Antibody Fv edits against diadenosine tetraphosphate hydrolase

The target is diadenosine tetraphosphate hydrolase from Bacillaceae: MDCLICAKHFQNNNILYQDDYWVLTHGPVQSQLLGYLYLEPKRHVENWTEFTDEELRELGPLIKKVETAIQSLIPIERLYSVTISEAVRHIHLHLIPRFEGLNVKGLALIEQATQQKSQSKELSEKDYELFIKKLKEQL

The starting Fv, with heavy chain (HC) and light chain (LC) each numbered sequentially: VH: EVKLVESGGGLVKPGGSLKLSCAASGFLFKYYWMSWVRQSPEKRLEWVAEVDEDGSLKYYPDTVTGRFTISRDNAKNILYLEMSSLRSEDTAMYYCTRANFDYDFPLGFDYWGQGTLVTVSA VL: DILLTQSPASLSASVGETVTITCRASENIDDFLAWYQQKQGKSPQLLVYNADNLAEGVPSRFSGSGSDTQFSLKINTLQPEDFGTYYCQHSSVTSITFGGGTKLEIK

Folding the sequences together gives this model.
């Protein structure tokens, strides 16, 4: 069975940003969390020890670039980075912003975001699409 | 409110073809995976097709591979299922479903339409 | 393919009772299991995902548990609206299969 992440990369659709080693895509829309993104290596890598030094050297600067882009659009206090990769073994990072003024944080926010337990249902299609368009322009 | 409304079911002879439609509203259709799930007269549920957000990735079980094609029109918010080489065992209620999917937390099908009946009979 | 075996196939109970329905997977599926309720004449509705997370709007008298190969759906203090058929589902990216169902009838 082919890897879902590899298959999505091959189709080259719904990508917010990519470089030689990394792809940035939408997080789950149902989480209702603007700026929740997946960061995925292009190469099928299942464990951190499988990365090349070149891939890893590019990761830190890219996460900084992503946080900067999100911050320019929405005031955030933190950008959480979470690696699980159990259902789809291709390593991927959940990049989860914690907004200024948001009462939920830490493990509770991570759980809400990744399991789509959002209490808010107010994001319109227009708001989401505008955010994505602006984010692409900053990346 | 999320709404999924299927249409296009009917009576068809073995070997025939049929195209189902599902009109979607009340959510950001183009950002969701969508699926078709059928229920046999014996009430068994079977997933038969799934398509990603922009229609580029499509998945099917072996029971329908090569005979069914899922597609979507994101401009019109319509999901389709083209069925060919139909057999009596394809007789079922066909449901349009919204797939609530995440790489680490595959969440199942959170909204279902009311279904459209397909009967394959000589 | 992963087979899901539900037990019992049929169950009779009275309003106010607590019931448990089980689902056994033919191989380890971690916690990638969902539960659905189907009332007579209606389409299925999601109750539980990832083994133990309640879907939005589902009453707290429902609870899911289990992992790996053994899963349960417990309904505390049955209400009249809880009668119907319950299905488990393996919700993997690569494999999507349903159990055969458990019909819950009023005694």
């Amino acid at each position: 069975m082919d890897c879902l992440i590899c298959a999505k990369h091959f189709q080259n659709n719904n990508i917010l940003y990519q470089d030689d080693y990394w792809v940035l895509t939408h997080g789950p829309v149902q989480s209702q969390l603007l700026g929740y993104l997946y960061l995925e290596p292009k190469r099928h890598v299942e464990n951190w020890t499988e990365f090349t030094d070149e891939e890893l050297r590019e990761l830190g600067p890219l996460i900084k670039k992503v946080e900067t882009a999100i911050q320019s659009l929405i005031p955030i206090e933190r950008l959480y980075s979470v690696t699980i990769s159990e259902a789809v073994r291709h390593i991927h990072l959940h990049l989860i912003p914690r907004f200024e003024g948001l009462n939920v944080k830490g493990l509770a926010l991570i759980e809400q975001a990744t399991q789509q337990k959002s209490q808010s249902k107010e994001l319109s299609e227009k708001d989401y699409e505008l955010f994505i368009k602006k984010l692409k322009e900053q990346l | 409110e999320v709404k999924l409304v299927e249409s296009g079911g009917g009576l068809v002879k073995p070997g025939g073809s049929l195209k189902l439609s599902c009109a979607a509203s009340g959510f950001l259709f183009k950002y969701y995976w969508m699926s078709w799930v059928r229920q046999s007269p014996e009430k068994r549920l079977e997933w038969v097709a799934e398509v990603d957000e922009d229609g580029s990735l499509k998945y099917y079980p072996d029971t329908v591979t090569g005979r069914f094609t899922i597609s979507r029109d994101n401009a019109k918010n319509i999901l389709y299922l083209e069925m060919s080489s139909l057999r009596s065992e394809d007789t079922a209620m066909y449901y349009c479903t919204r797939a609530n999917f995440d790489y680490d937390f595959p969440l199942g099908f959170d909204y279902w339409g009311q279904g459209t009946l397909v009967t394959v009979s000589a | 393919d992963i087979l899901l075996t539900q037990s019992p196939a049929s169950l009779s109970a009275s309003v106010g009772e607590t019931v448990t329905i089980t689902c056994r997977a033919s191989e380890n599926i971690d916690d990638f299991l969902a539960w659905y309720q189907q009332k007579q004449g209606k389409s299925p509705q999601l109750l539980v995902y990832n083994a133990d997370n309640l879907a939005e709007g589902v009453p707290s008298r429902f609870s899911g548990s289990g992992s790996d190969t053994q899963f349960s759906l417990k309904i505390n203090t049955l209400q009249p609206e809880d009668f119907g058929t319950y299905y488990c589902q393996h919700s993997s990216v690569t494999s999507i299969t349903f159990g055969g169902g458990t019909k819950l009838e009023i005694k």

All structures and effects on binding here are a prediction model's estimates, and none has been measured.

Candidate 1 changes HC tyrosine 31 to histidine in CDR-H1. In this variant, the predicted interaction with the target is stronger than at the start. The tyrosine lies against target Val29, Tyr128 and Glu129. Histidine keeps only Val29 of these, but its backbone hydrogen bonds to target Gln30, and HC Lys30 now meets target Glu125. The smaller ring may let the loop settle more closely. This design becomes the reference, the base for further edits.

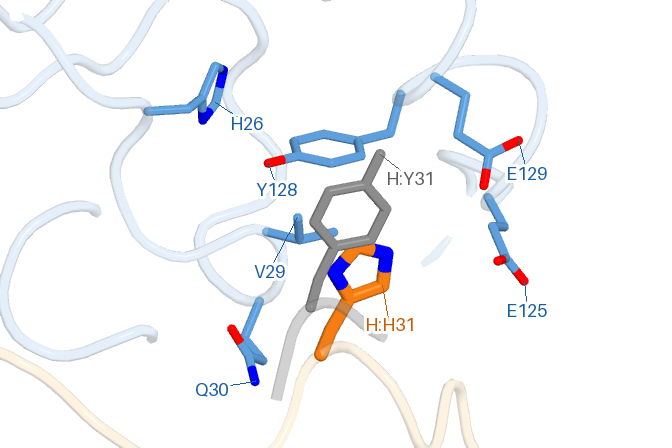
HC tyrosine 31 (gray, old) to histidine (orange, new), with target Val29, Gln30, Tyr128 and Glu129 in blue. Dashes in these pictures mark polar contacts in a single prediction; the text counts only contacts that most of the models share.

Candidate 2 takes HC asparagine 100 to isoleucine in CDR-H3; relative to the reference, predicted binding deteriorates sharply. The asparagine only grazes target Gln30 and Gln116, and the variant cannot be placed reliably, so there are no new contacts to read. A branched hydrocarbon may suit these polar neighbours, or the loop's shape, less well than a small amide. Asparagine stays.

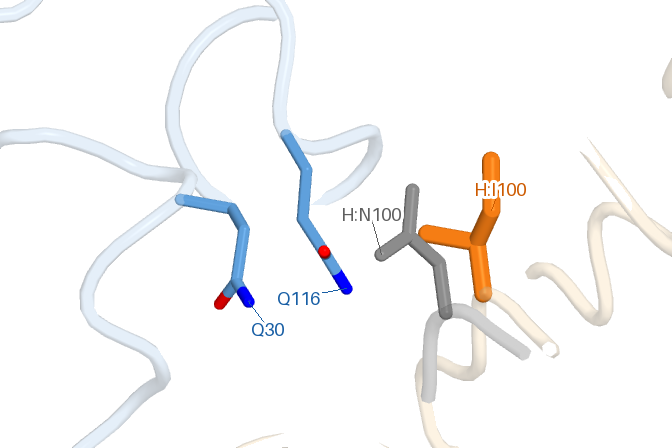
HC asparagine 100 to isoleucine, beside target Gln30 and Gln116.

Candidate 3 combines HC tyrosine 103 to arginine and HC aspartate 104 to glutamate in CDR-H3 with LC valine 93 to serine in CDR-L3. These edits leave the binder about as potent in predicted binding. HC Arg103 turns a hydrogen bond with target Glu40 into a salt bridge, but gives up packing against target Leu4 and Val88. HC Glu104 keeps hydrogen bonds to target His92 and the Glu86 backbone, losing those to His94 and Ser85. LC Ser93 hardly reaches target Leu4, where valine rested. Gains and losses may cancel, and the reference stands.

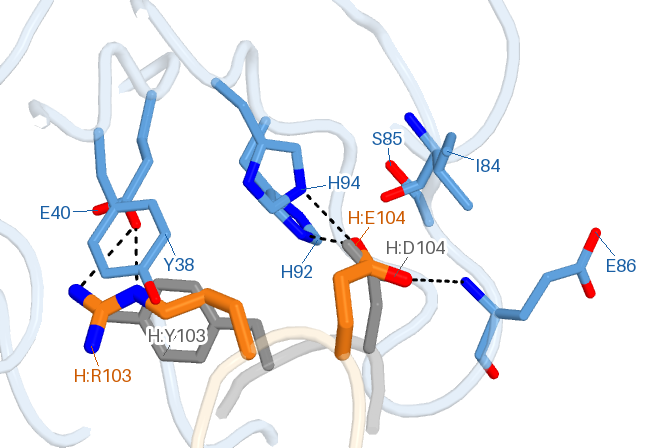
HC tyrosine 103 to arginine and aspartate 104 to glutamate, with target Tyr38, Glu40, His92 and His94.

Candidate 4 joins HC serine 56 to glutamine in CDR-H2 with HC tyrosine 103 to arginine and HC aspartate 104 to glutamate. In this variant, the modelled interaction is strengthened. HC Gln56 touches target Gln11, as serine did, and HC Arg103 again pairs with target Glu40. This time HC Glu104 retains the aspartate's hydrogen bonds and adds one from its backbone to target Gln115. The difference from candidate 3 could reflect HC Gln56, the retained LC Val93, or both. All three edits enter the reference.

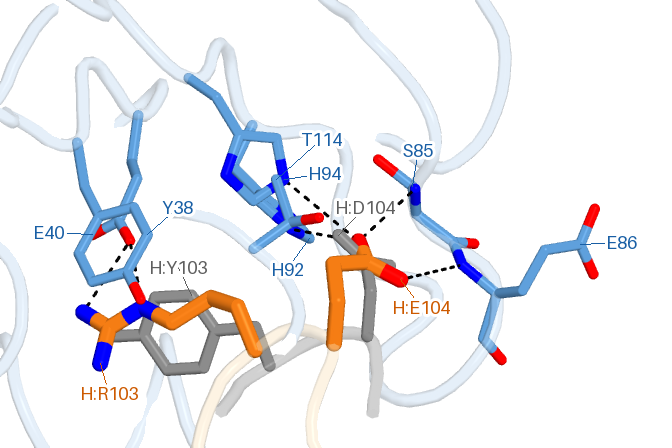
HC tyrosine 103 to arginine and aspartate 104 to glutamate, with target Glu40, Ser85, His92, His94 and Thr114.

Candidate 5 takes HC aspartate 52 to tryptophan in CDR-H2; relative to the reference, computed binding deteriorates. The aspartate forms a salt bridge with target Lys8 and a hydrogen bond with Gln11. Tryptophan instead lies across target Leu4, Ala7 and Lys8, while HC Leu57 loses contact with that lysine. Covering more of this helix apparently does not repay the lost polar pairing. The edit is dropped.

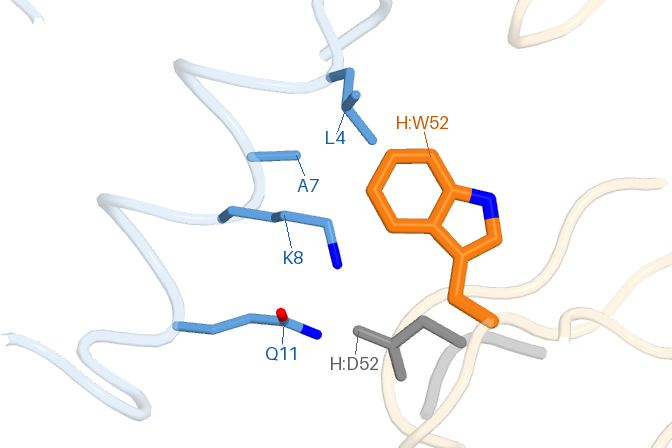
HC aspartate 52 to tryptophan, with target Leu4, Ala7, Lys8 and Gln11.

In candidate 6, HC arginine 103 to glycine is predicted to render the binder far less potent at binding. The arginine fits against target Ile5, Tyr38 and His92, pairs with Glu40 and shares a backbone hydrogen bond with Val88. No dependable arrangement emerges for the variant. Removing the side chain probably empties this site and loosens the loop, so arginine is kept.

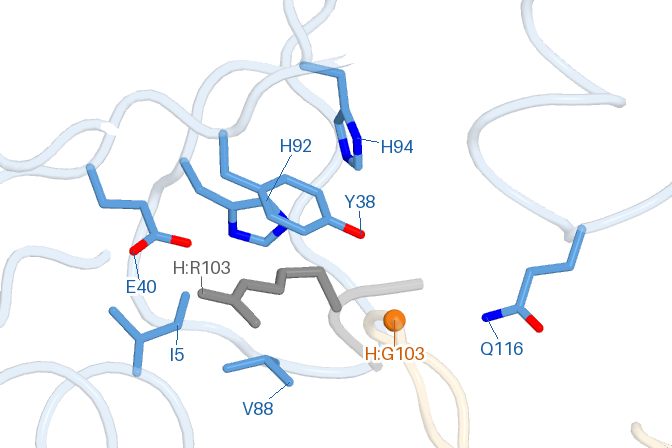
HC arginine 103 to glycine, overlaid on the reference pose, with target Ile5, Tyr38, Glu40 and His92.

Candidate 7 changes HC phenylalanine 101 to alanine, aspartate 102 to tyrosine and arginine 103 to leucine, all in CDR-H3. In this variant, the predicted interaction is greatly weakened. Alanine loses the ring's contacts with target Leu4 and Val88, which the new tyrosine only skims. The aspartate's hydrogen bond to target Tyr38 disappears. Leucine still meets target Ile5 and Tyr38 but offers Glu40 no partner. Any of these losses could matter, and none of the edits is kept.

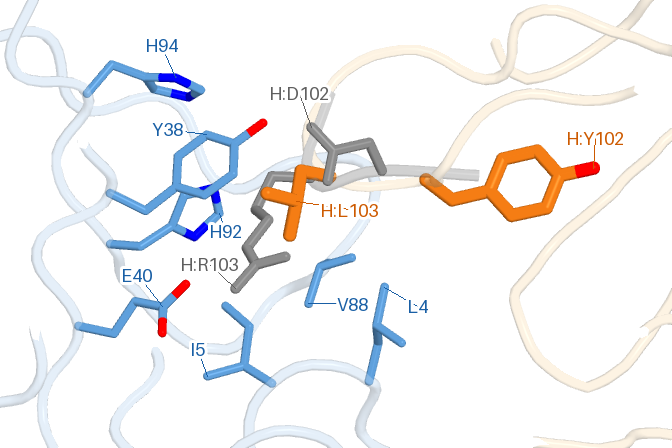
HC arginine 103 to leucine and aspartate 102 to tyrosine, with target Leu4, Tyr38, Glu40 and Val88.

Candidate 8 takes HC aspartate 52 to glutamine, aspartate 54 to asparagine and arginine 103 to lysine; against the reference, expected binding deteriorates steeply. Lysine reproduces the arginine's contacts, whereas CDR-H2 changes considerably. HC Asn54 bonds to target Gln11 in place of Asn14, and both HC Gln52 and HC Glu53 lack the former salt bridges to target Lys8. Lost charge pairing is a plausible cause, although no edit is isolated. The reference stands.

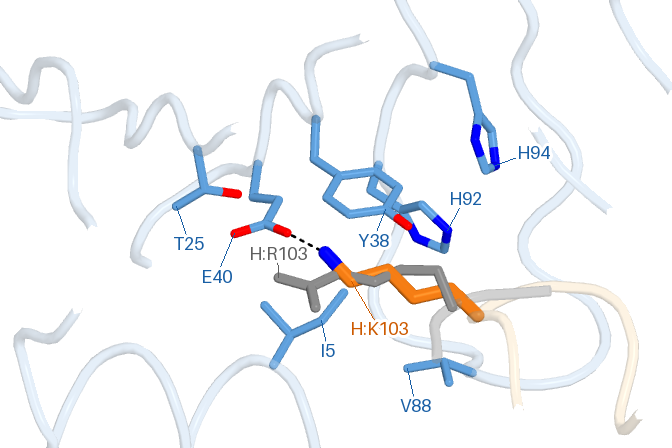
HC arginine 103 to lysine, with target Ile5, Tyr38, Glu40 and His92.

In candidate 9, HC glycine 108 to arginine in CDR-H3 renders the binder more potent in predicted binding. Glycine has no consistent target contact, and arginine only brushes target Gln115. Elsewhere, LC Asn50 gains a hydrogen bond to that glutamine, while HC Glu104 loses one to the target Glu86 backbone. The benefit may be indirect, through loop shape or the positioning of the LC. The edit joins the reference.

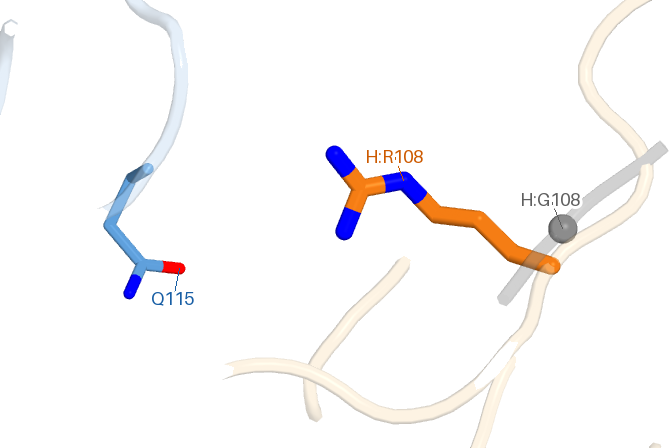
HC glycine 108 to arginine, near target Gln115.

Candidate 10 changes HC glutamate 104 to tyrosine. In this variant, the computed interaction is much weaker. The glutamate hydrogen bonds to target His92, His94 and the Ser85 backbone, donors well suited to a carboxylate. Tyrosine instead sits among target Ile5, Tyr38 and Glu40, where HC Arg103 binds in the reference, and HC His31 loses its hold on target Val29 and Gln30. This suggests that the ring fits the acid's site poorly and shifts the binder. Glutamate stays.

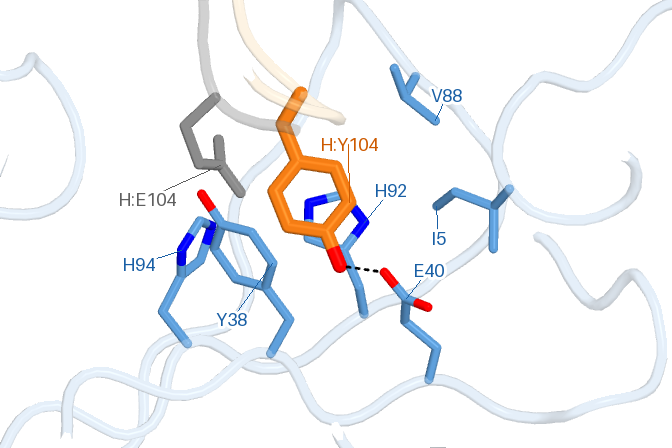
HC glutamate 104 to tyrosine, with the reference overlaid on the new pose beside target Tyr38, Glu40, His92 and His94.

Candidate 11 takes HC leucine 28 to isoleucine, tyrosine 59 to arginine and phenylalanine 105 to asparagine, one in each HC CDR; relative to the reference, modelled binding deteriorates markedly. HC Ile28 rests against target Glu125, and HC Arg59 loses the tyrosine's faint contact with target Met1 and Ala7. HC Asn105 keeps target Gln116 but loses Gln115. The broad ring may cover these glutamines better, but HC His31 also slips from target Val29 and Gln30, so the cause is unresolved. The edits are dropped.

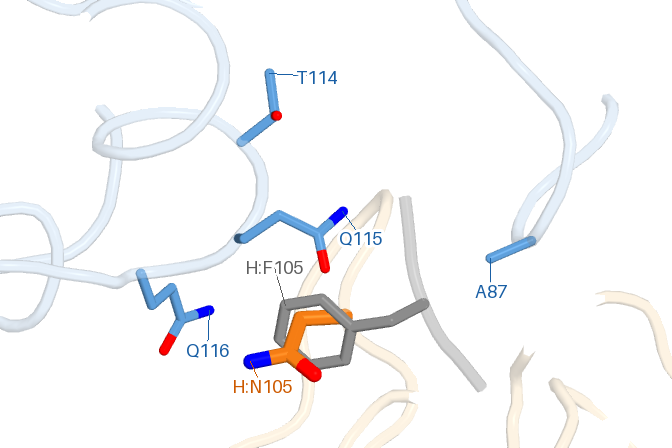
HC phenylalanine 105 to asparagine, with target Ala87, Thr114, Gln115 and Gln116.

In candidate 12, LC asparagine 53 to serine in CDR-L2 leaves the binder's predicted potency about the same. The asparagine hydrogen bonds to target Lys117, while the shorter serine has no regular partner. That bond seems to contribute little, perhaps because water can readily satisfy a lysine on a loop. The reference keeps asparagine.

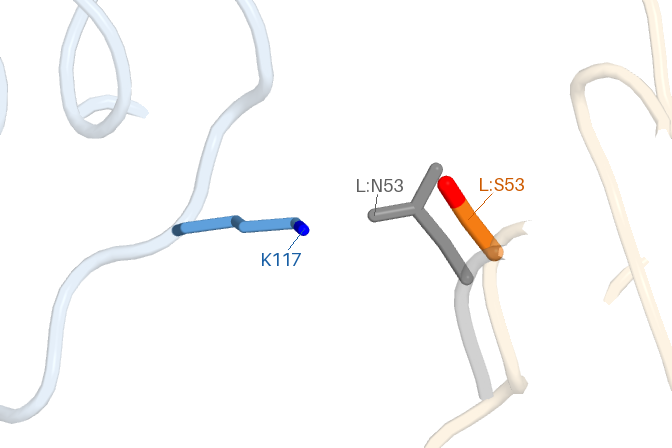
LC asparagine 53 to serine, near target Lys117.

Candidate 13 changes HC histidine 31 to tyrosine, along with glutamate 53 to isoleucine and leucine 57 to isoleucine in CDR-H2. In this variant, the predicted interaction is greatly weakened. HC Tyr31 touches target Glu125 without the histidine's hydrogen bond. HC Ile53 forfeits the salt bridge to target Lys8, while HC Ile57 keeps the leucine's partners. The missing polar bonds may contribute, as may the altered branching at HC position 57, but their effects cannot be separated. None of the edits is retained.

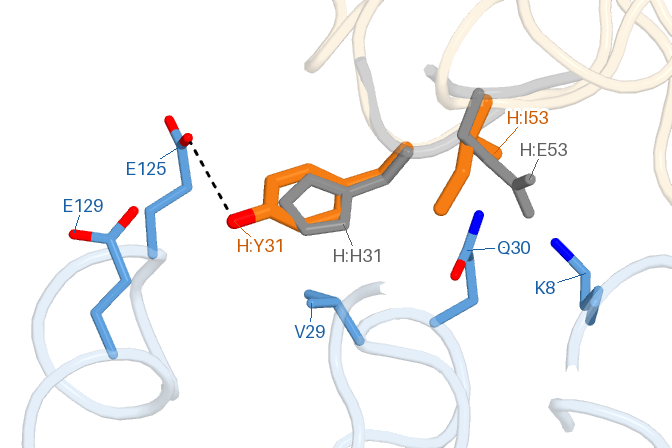
HC histidine 31 to tyrosine and glutamate 53 to isoleucine, with target Lys8, Val29, Gln30 and Glu125.

Candidate 14 takes HC leucine 57 to phenylalanine, glutamate 104 to phenylalanine and arginine 108 to tyrosine; against the reference, expected binding deteriorates severely. The variant's placement is too uncertain to give contacts. Phenylalanine cannot accept the glutamate's hydrogen bonds from target His92 and His94, which echoes candidate 10, though the other two rings may also be costly. The reference stands.

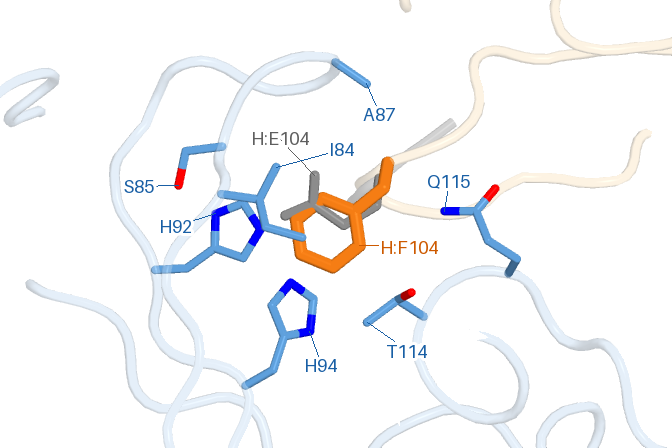
HC glutamate 104 to phenylalanine, overlaid on the reference pose, with target Ile84, Ser85, His92 and His94.

In candidate 15, HC tyrosine 32 to leucine in CDR-H1 renders the binder far less potent in computed binding. Both side chains lie against target Gln30, so the direct contact does not explain the drop. Hydrogen bonds from HC His31 to target Glu125 and from HC Glu104 to target His94 are lost, hinting that the ring helps seat the loops. Tyrosine stays.

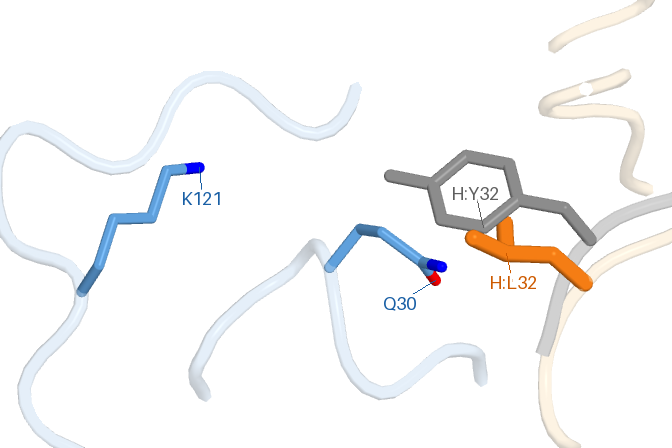
HC tyrosine 32 to leucine, with target Gln30 and Lys121.

Candidate 16 changes only HC leucine 57 to phenylalanine. In this variant, the modelled interaction is much weaker. Either residue contacts target Ala7, Lys8 and Gln11, but the same distant hydrogen bonds vanish as in candidate 15. A bulkier group against the helix may nudge the binder, although the contacts leave the size of the loss unexplained. Leucine is kept.

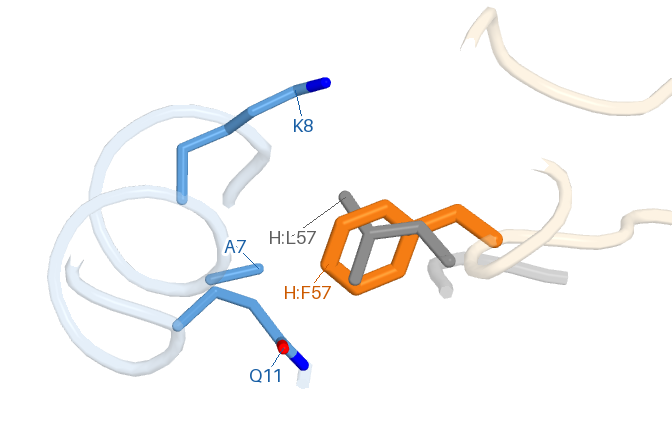
HC leucine 57 to phenylalanine, with target Ala7, Lys8 and Gln11.

Candidate 17 returns HC glutamine 56 to serine, arginine 103 to tyrosine and glutamate 104 to aspartate; relative to the reference, predicted binding deteriorates. Serine lacks the hydrogen bond that glutamine now makes to target Gln11. Tyrosine exchanges the salt bridge with target Glu40 for a hydrogen bond, and aspartate loses the contacts with target Thr114 and Gln115. The result supports candidate 4's edits as a group, and they remain.

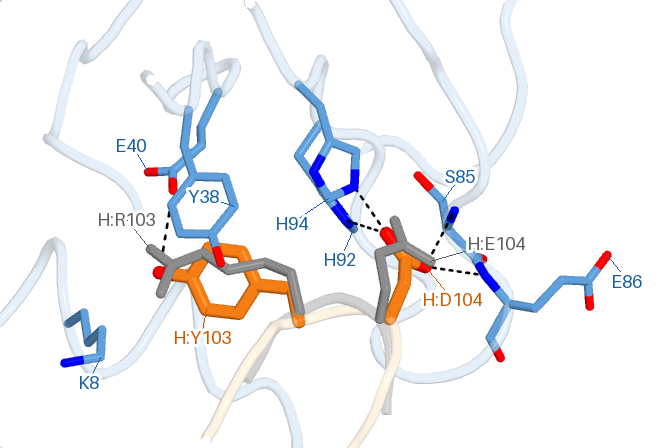
HC arginine 103 to tyrosine and glutamate 104 to aspartate, with target Tyr38, Glu40, His92 and His94.

The best design overall is candidate 9, with a confidently modelled interface and far better predicted binding than the start. It carries HC tyrosine 31 to histidine, serine 56 to glutamine, tyrosine 103 to arginine, aspartate 104 to glutamate and glycine 108 to arginine, with the LC unchanged.

Its sequence is: VH: EVKLVESGGGLVKPGGSLKLSCAASGFLFKHYWMSWVRQSPEKRLEWVAEVDEDGQLKYYPDTVTGRFTISRDNAKNILYLEMSSLRSEDTAMYYCTRANFDREFPLRFDYWGQGTLVTVSA VL: DILLTQSPASLSASVGETVTITCRASENIDDFLAWYQQKQGKSPQLLVYNADNLAEGVPSRFSGSGSDTQFSLKINTLQPEDFGTYYCQHSSVTSITFGGGTKLEIK

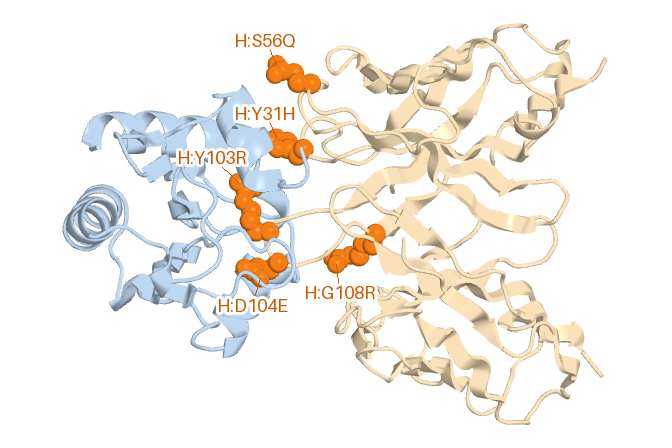
The final complex, with the target pale blue, the binder pale orange and side chains that differ from the start as orange spheres.

Against this target, the predictions favor a CDR-H3 with opposite charges side by side. HC Arg103 reaches target Glu40 while lying against Ile5 and Tyr38, and an acid at HC position 104 meets target His92 and His94. Arginine and glutamate do best in company with HC Gln56 and LC Val93. Around them, the predictions favor a small amide at HC position 100 and arginine over glycine at 108. HC Phe101, Asp102 and Phe105 also seem worth keeping, though they are changed only in combinations.

Along the target helix bearing Lys8 and Gln11, the favored arrangement has acids at HC positions 52 and 53, glutamine at 56 and leucine at 57. Near target Val29, Gln30 and Glu125, it has histidine at HC position 31 and tyrosine at 32. LC position 53 tolerates losing its hydrogen bond.

The predictions argue against removing the side chain at HC position 103, putting aromatic rings at HC positions 52, 57 or 104, and leaving target Lys8 without acidic partners. They also disfavor isoleucine at HC position 100 and leucine at 32, where modest direct contacts conceal a large predicted cost.